Student: How does a small protein grip a site made of greasy side chains and strand backbone that needs hydrogen-bond partners, with charges scattered around it? The target is a PucR family transcriptional regulator from Nocardia, possibly just one domain, and the binder has 67 residues.

Target sequence: MFASRALALLSAKGGTLLIPLGDEAEPVLTGTTLELLAAAAEVPLTATVVPTDTDQIPESADQAHELLNLVRVGVRPPGLYQMSDLAVEYQLTRSGPATRRIATILDPLDAHPELFDTMRAYLGNDMNRQLTARQLYVHPNTVDYRLRRIAQLTSVDLATSAGISQAAIALLARDLDRSVARRL

Starting binder: SKKRKWYYLQLEASKKSKKGDEEVQLKITLTKDENGNIVDVKVEPVNEIITEDEFYEKVEELVEEEE

This is the structural model for those sequences.
Amino acid sequence: MFASRALALLSAKGGTLLIPLGDEAEPVLTGTTLELLAAAAEVPLTATVVPTDTDQIPESADQAHELLNLVRVGVRPPGLYQMSDLAVEYQLTRSGPATRRIATILDPLDAHPELFDTMRAYLGNDMNRQLTARQLYVHPNTVDYRLRRIAQLTSVDLATSAGISQAAIALLARDLDRSVARRL
Amino acid sequence: SKKRKWYYLQLEASKKSKKGDEEVQLKITLTKDENGNIVDVKVEPVNEIITEDEFYEKVEELVEEEE
């Protein structure tokens, strides 16, 4: 058994923990590690982790905060996250023609909240039209009509696997781009 | 000259905050097995209230002392 002293700056809301590397047994961070930290803190925790050198700490702090924000926007469960867990979300926050196009692909639905609600419910119900109709208090034929309207307005065809993937990514990109505006 | 390596963790508590928004330095001891798995965490009493700038000054001091 090996003991390592971590450096911590903490409040009741959370904070920063620096765990040294390069000692006799390099720490392996897992979900079990976070469970032990949460037990010691007596509250559930979410953590993001970035490996760093001392001189890179400011940049690594910025990255860890950005990753934590992605966990919140993506509505991920409490847990331990690193860049590889959030690569899609992280890439969607970067500038580029493709990213900007994806973030705006659903904008035509802004004037049609019932279509937007139908798309989100459809994806959330694992593309089950009957469950979607029940959740929205409409007939299944209304769901079919609305999905066709979505395709007409956005060119996103939820009858295809490619369209489903495009819609899911576009919703995530839109939510990340509009973090102060709520989307359900 | 900045040779020490770390895991930097940003932590967030999932429940509503308790009293006191002040940041404090804590002594945290991690117990590892021979494979590096964390098997125990010990948190010791709050020693003092410090600012974030003071915390990073301590980190820099420790790195310099290792040289």

Tutor: The starting model threads the binder's first strand between two target strands, pairing with both. All structures and binding effects here are computed estimates awaiting experimental confirmation. Each step makes replacements in the binder and is compared with the reference, the best design so far.

Student: If you tried N35Y, E52G and Y56W, what outcome would you anticipate?

Tutor: A predicted decline. In the reference, binder E52 touches target L9 and binder Y56 touches target I57, while N35 hardly participates. Glycine removes a side chain and may loosen the binder's helix, but the variant has no reliable pose to confirm a cause.

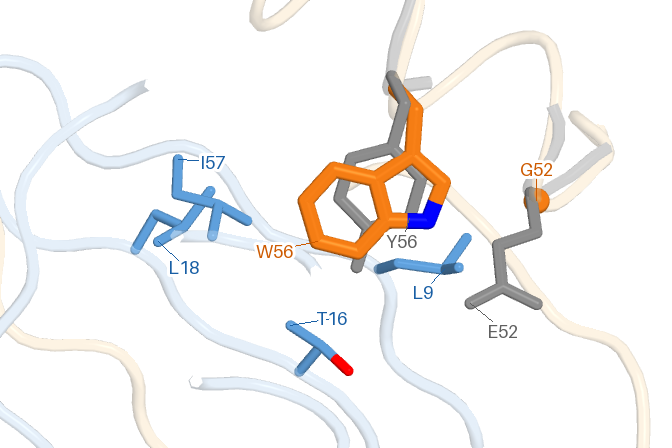
Y56W and E52G near target L9 and I57, with old side chains gray, new ones orange and target residues blue. Each close-up shows one of several predicted models, with close polar atoms joined by dashes; the text counts only contacts that most of the models share.

Student: Do E23A, G36N and V39P push affinity up or down?

Tutor: Down, by prediction. Binder E23 originally touches target L9, G36 bonds to target V28 through the backbone, and V39 meets target M1. Proline could disrupt the binder's third strand, though the variant's placement is too uncertain to tell.

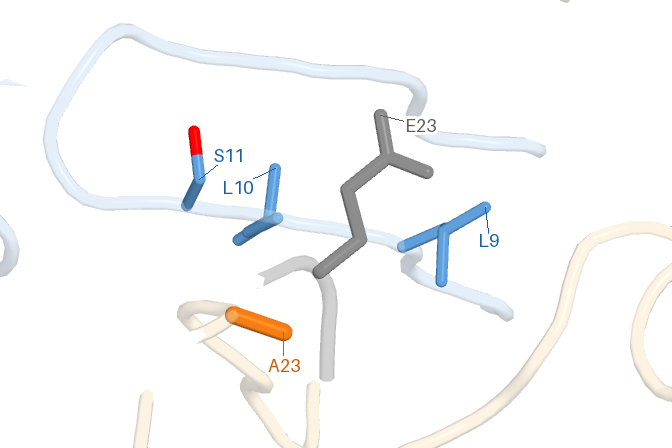
E23A, laid onto the earlier design's pose, near target L9, L10 and S11.

Student: Does the Y8G, E12N, D21E variant represent an improvement?

Tutor: No, a large predicted regression, with no trustworthy pose. Binder Y8 lies against target L18, I57, A61 and A64, and glycine would leave that surface uncovered. Neutral N12 also cannot keep the salt bridge to target R72, whereas E21 retains the charge that paired with target K13.

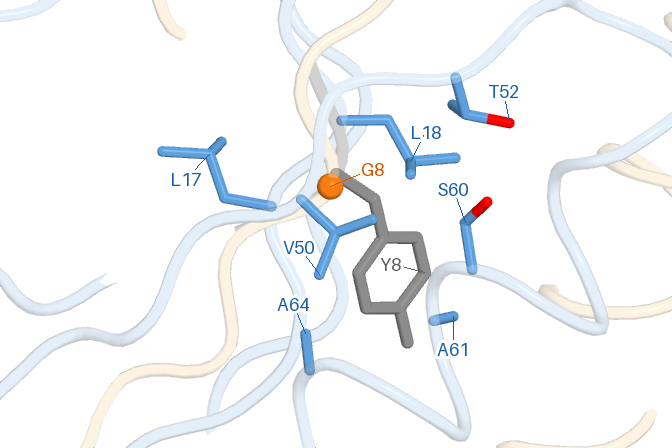
Y8G near target L18, V50, A61 and A64.

Student: What is the expected outcome of L9E, L26R and I38P?

Tutor: Probably much diminished binding. Binder L9 sits among target L17, I19, L29 and V49, a costly place to bury a charge. Binder L26 and I38 also give up hydrophobic side chains that meet target L10 and T33. Without a dependable pose, these explanations remain inferences.

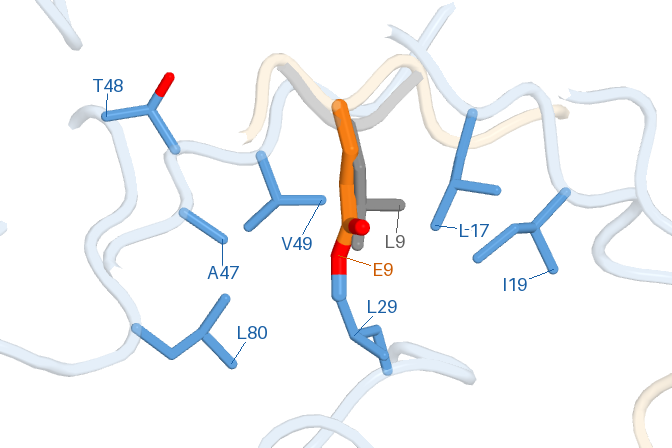
L9E near target L17, I19, L29 and V49.

Student: Say whether Y8L, K32Q and L62Y hurt or help.

Tutor: They help, in the prediction, and become part of the reference. Binder L8 loses tyrosine's hydrogen bond to target T16 but still covers target L18 and A61, so a smaller hydrophobe seems sufficient. Binder Q32 gives up a salt bridge to target D23, and Y62 adds contact with target P20. No single replacement can take the credit.

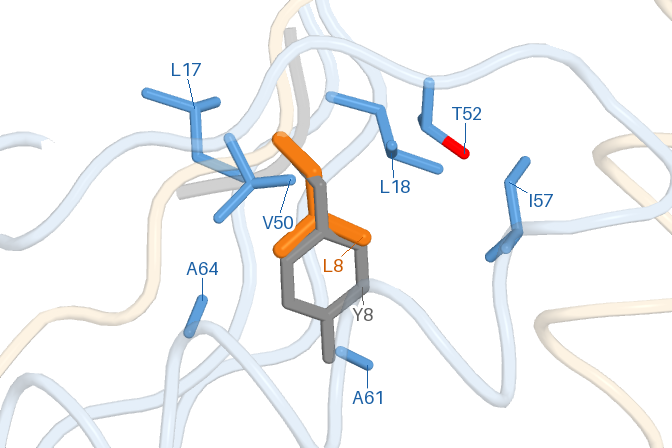
Y8L near target L18, V50, I57 and A61.

Student: Do R4Q, S17F and V43M sacrifice binding strength?

Tutor: No, predicted strength improves greatly, and this becomes the reference. Binder S17 had no steady contact, but F17 lies against target A12, G14, A41, V43 and L45 and makes a backbone bond with A12. Binder M43 settles against target A40 and A41, while Q4 keeps arginine's hydrogen bonds. The added nonpolar burial plausibly explains the gain.

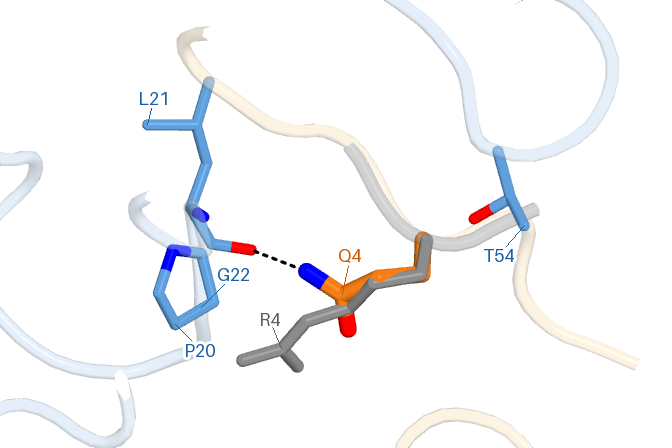
R4Q near target P20, L21 and T54.

Student: What would you anticipate from W6L, L26K and G36L?

Tutor: A steep predicted decline. Binder W6 spans target L7, L18, P20, T52 and I57 and hydrogen-bonds to target T54. Leucine finds other neighbors but loses L7, L18 and that bond. Binder L36 also loses its backbone bond to target V28, while K26 keeps its pairing, so the damage may have several sources.

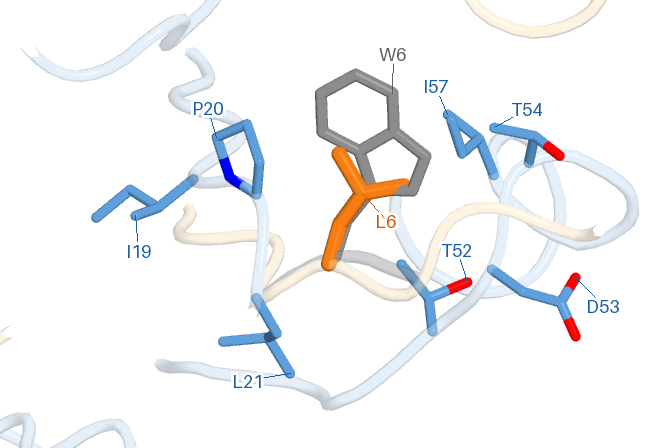
W6L near target P20, T52, T54 and I57.

Student: Which way do Q10S, E12W and E60Q push affinity?

Tutor: Neither direction, the prediction suggests, so the reference stays. Binder S10 loses contact with target T16, H65 and L68. Binder W12 rests against target R72 in place of the salt bridge, and position 60 stays peripheral. Backbone pairing survives, so these side chains may be flexible choices, or their effects may cancel.

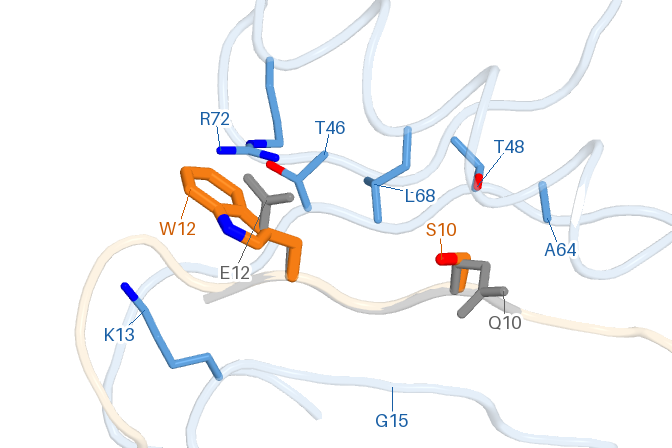
Q10S and E12W near target T48, A64, L68 and R72.

Student: Is the L9V, I28F, E34A variant an improvement?

Tutor: No, a predicted regression. The shorter binder V9 no longer reaches target I19, and A34 loses a hydrogen bond to target M1. Binder F28 adds target L37, but nearby binder L26 loses its backbone bond to target L10, perhaps because the ring crowds the sheet.

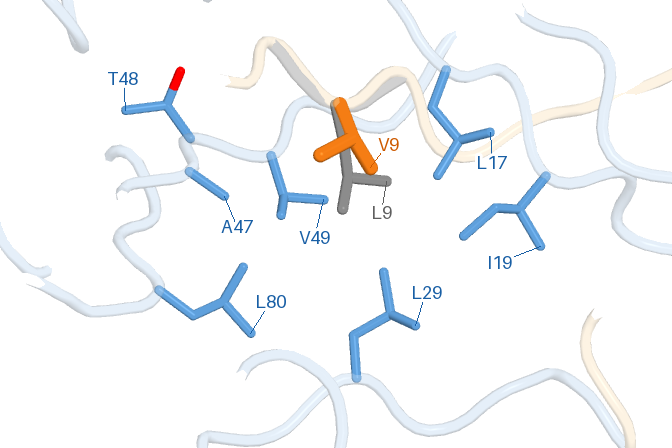
L9V near target L17, I19 and V49.

Student: What is the expected outcome of K5I, W6Q and Q32K?

Tutor: Probably far weaker binding. Binder I5 loses both the salt bridge to target D53 and the backbone bond to target L21. Binder Q6 drops target L7, I57 and the T54 bond, and K32 loses hydrogen bonds to target S4 and A25. The start of the first strand appears less well anchored.

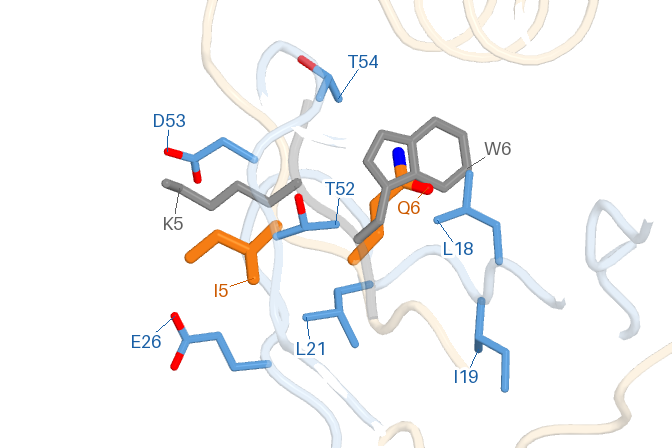
W6Q and K5I near target L18, L21, D53 and T54.

Student: Do W6N, S14F and L30I hurt or help?

Tutor: They hurt badly, by prediction. Binder N6 does hydrogen-bond to target T54, yet misses target L7 and I57. Binder F14 gains target P44 and P78, and I30 trades target A6 for S4 and L17. This suggests that the hydrogen bond cannot stand in for tryptophan's broad surface, though the other replacements may contribute.

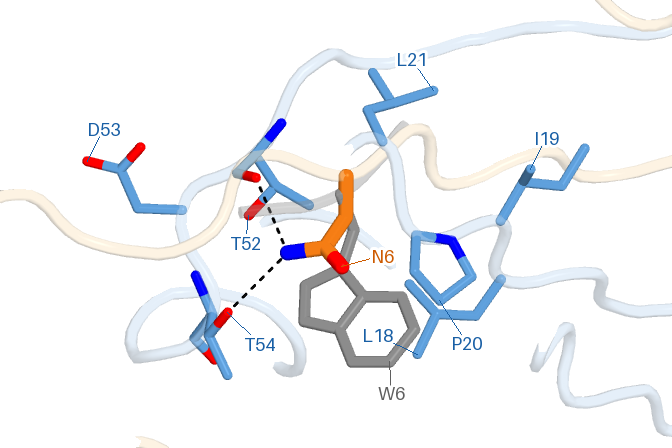
W6N near target L18, P20, T52 and T54.

Student: Do K15R, K18R and I28L sacrifice strength?

Tutor: No, predicted strength is preserved, and the reference is unchanged. Binder L28 touches target L10 and L17 just as isoleucine does. Both arginines conserve charge, with R15 meeting target V43 and R18 finding no lasting partner.

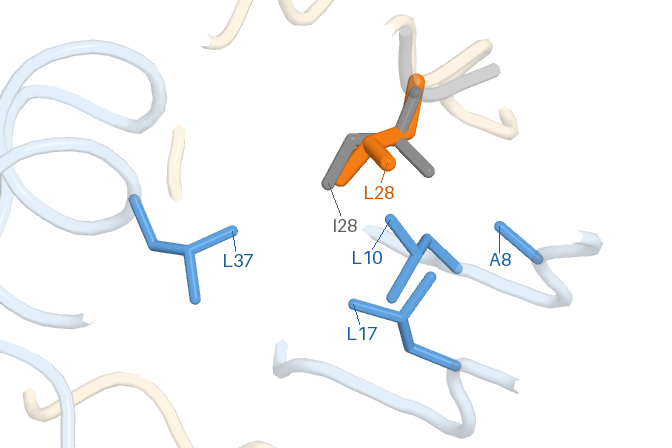
I28L near target A8, L10 and L17.

Student: What would you anticipate from I28D, V41T and K42R?

Tutor: A large predicted decline. Binder D28 loses target L10 and puts a charge beside target L17. Binder T41 brings a hydroxyl to target L36 and L37 and loses A40, while position 42 stays marginal. Polar groups probably suit this greasy face poorly.

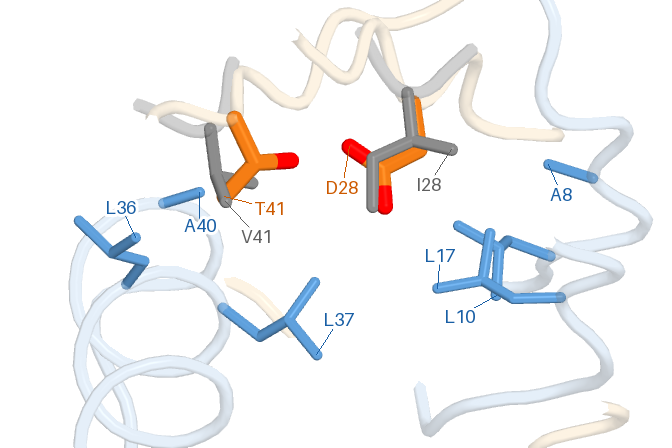
I28D and V41T near target L10, L17, L36 and L37.

Student: Do Q10E, L11I and I28V move affinity up or down?

Tutor: Up, as modelled, and they enter the reference. Binder I11 trades target A47 for L10, L17 and L45, and V28 exchanges target L10 for A8. Binder E10 keeps its hydrogen bond to target T16 but loses the one to A61. With binder F17 now reaching target L10 too, the hydrophobic cluster may fit together better.

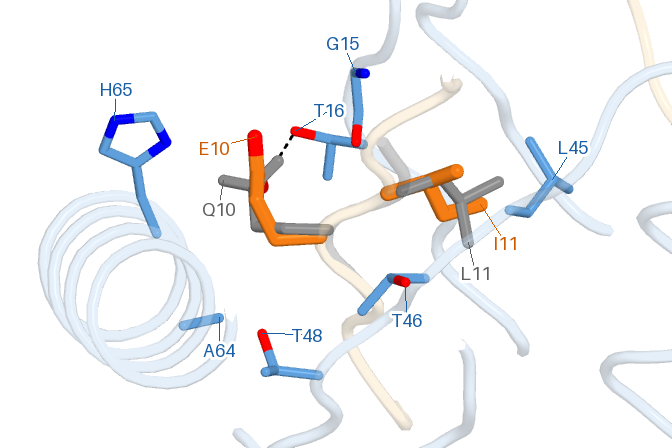
Q10E and L11I near target T16, L45, A64 and H65.

Student: Does the W6F, Y7N, E34K variant improve binding?

Tutor: No, it is a predicted regression. Binder F6 keeps much of tryptophan's nonpolar contact but cannot hydrogen-bond to target T54. Binder N7 loses target E26, P27 and P51, and K34 has no steady partner. Shrinking either aromatic residue could be responsible.

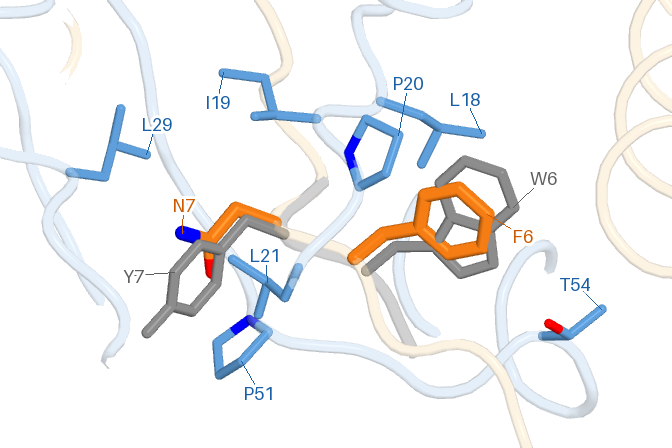
W6F and Y7N near target L18, P20, P51 and T54.

Student: Which design comes out best overall?

Tutor: The one carrying R4Q, Y8L, Q10E, L11I, S17F, I28V, K32Q, V43M and L62Y. It is predicted to bind far better than the start, with a confidently modelled interface.

Final binder: SKKQKWYLLEIEASKKFKKGDEEVQLKVTLTQDENGNIVDVKMEPVNEIITEDEFYEKVEEYVEEEE

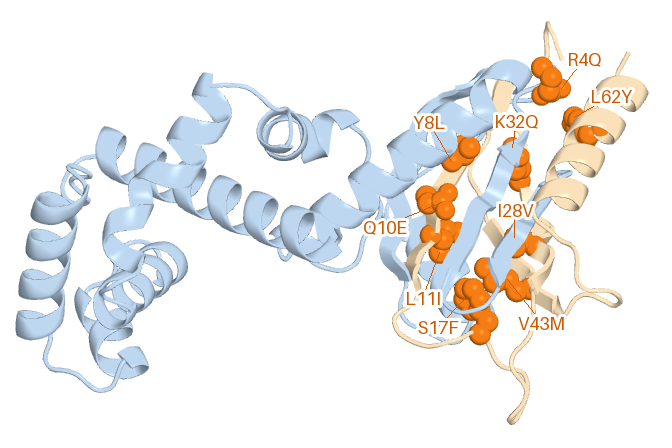
The final complex, with the target pale blue, the binder pale orange and side chains that differ from the start as orange spheres.

Student: What does this target want from a binder?

Tutor: The predictions favor a strand, binder positions 5 to 13, paired with target backbone on both sides. On it they favor tryptophan at 6 for its breadth and hydrogen bond, tyrosine at 7, and leucine or isoleucine at 8, 9 and 11. Binder K5 supplies a salt bridge to target D53, while positions 10 and 12 seem more permissive.

Beyond that strand, they favor F17 and M43 around target A41, medium-sized aliphatic residues at binder 28 and 41, and glycine at 36. They disfavor charges at 9 or 28, smaller residues at 6, and glycine at 8, and proline in or beside the binder's strands looks risky. Because replacements always come in groups, each single-position preference is an inference.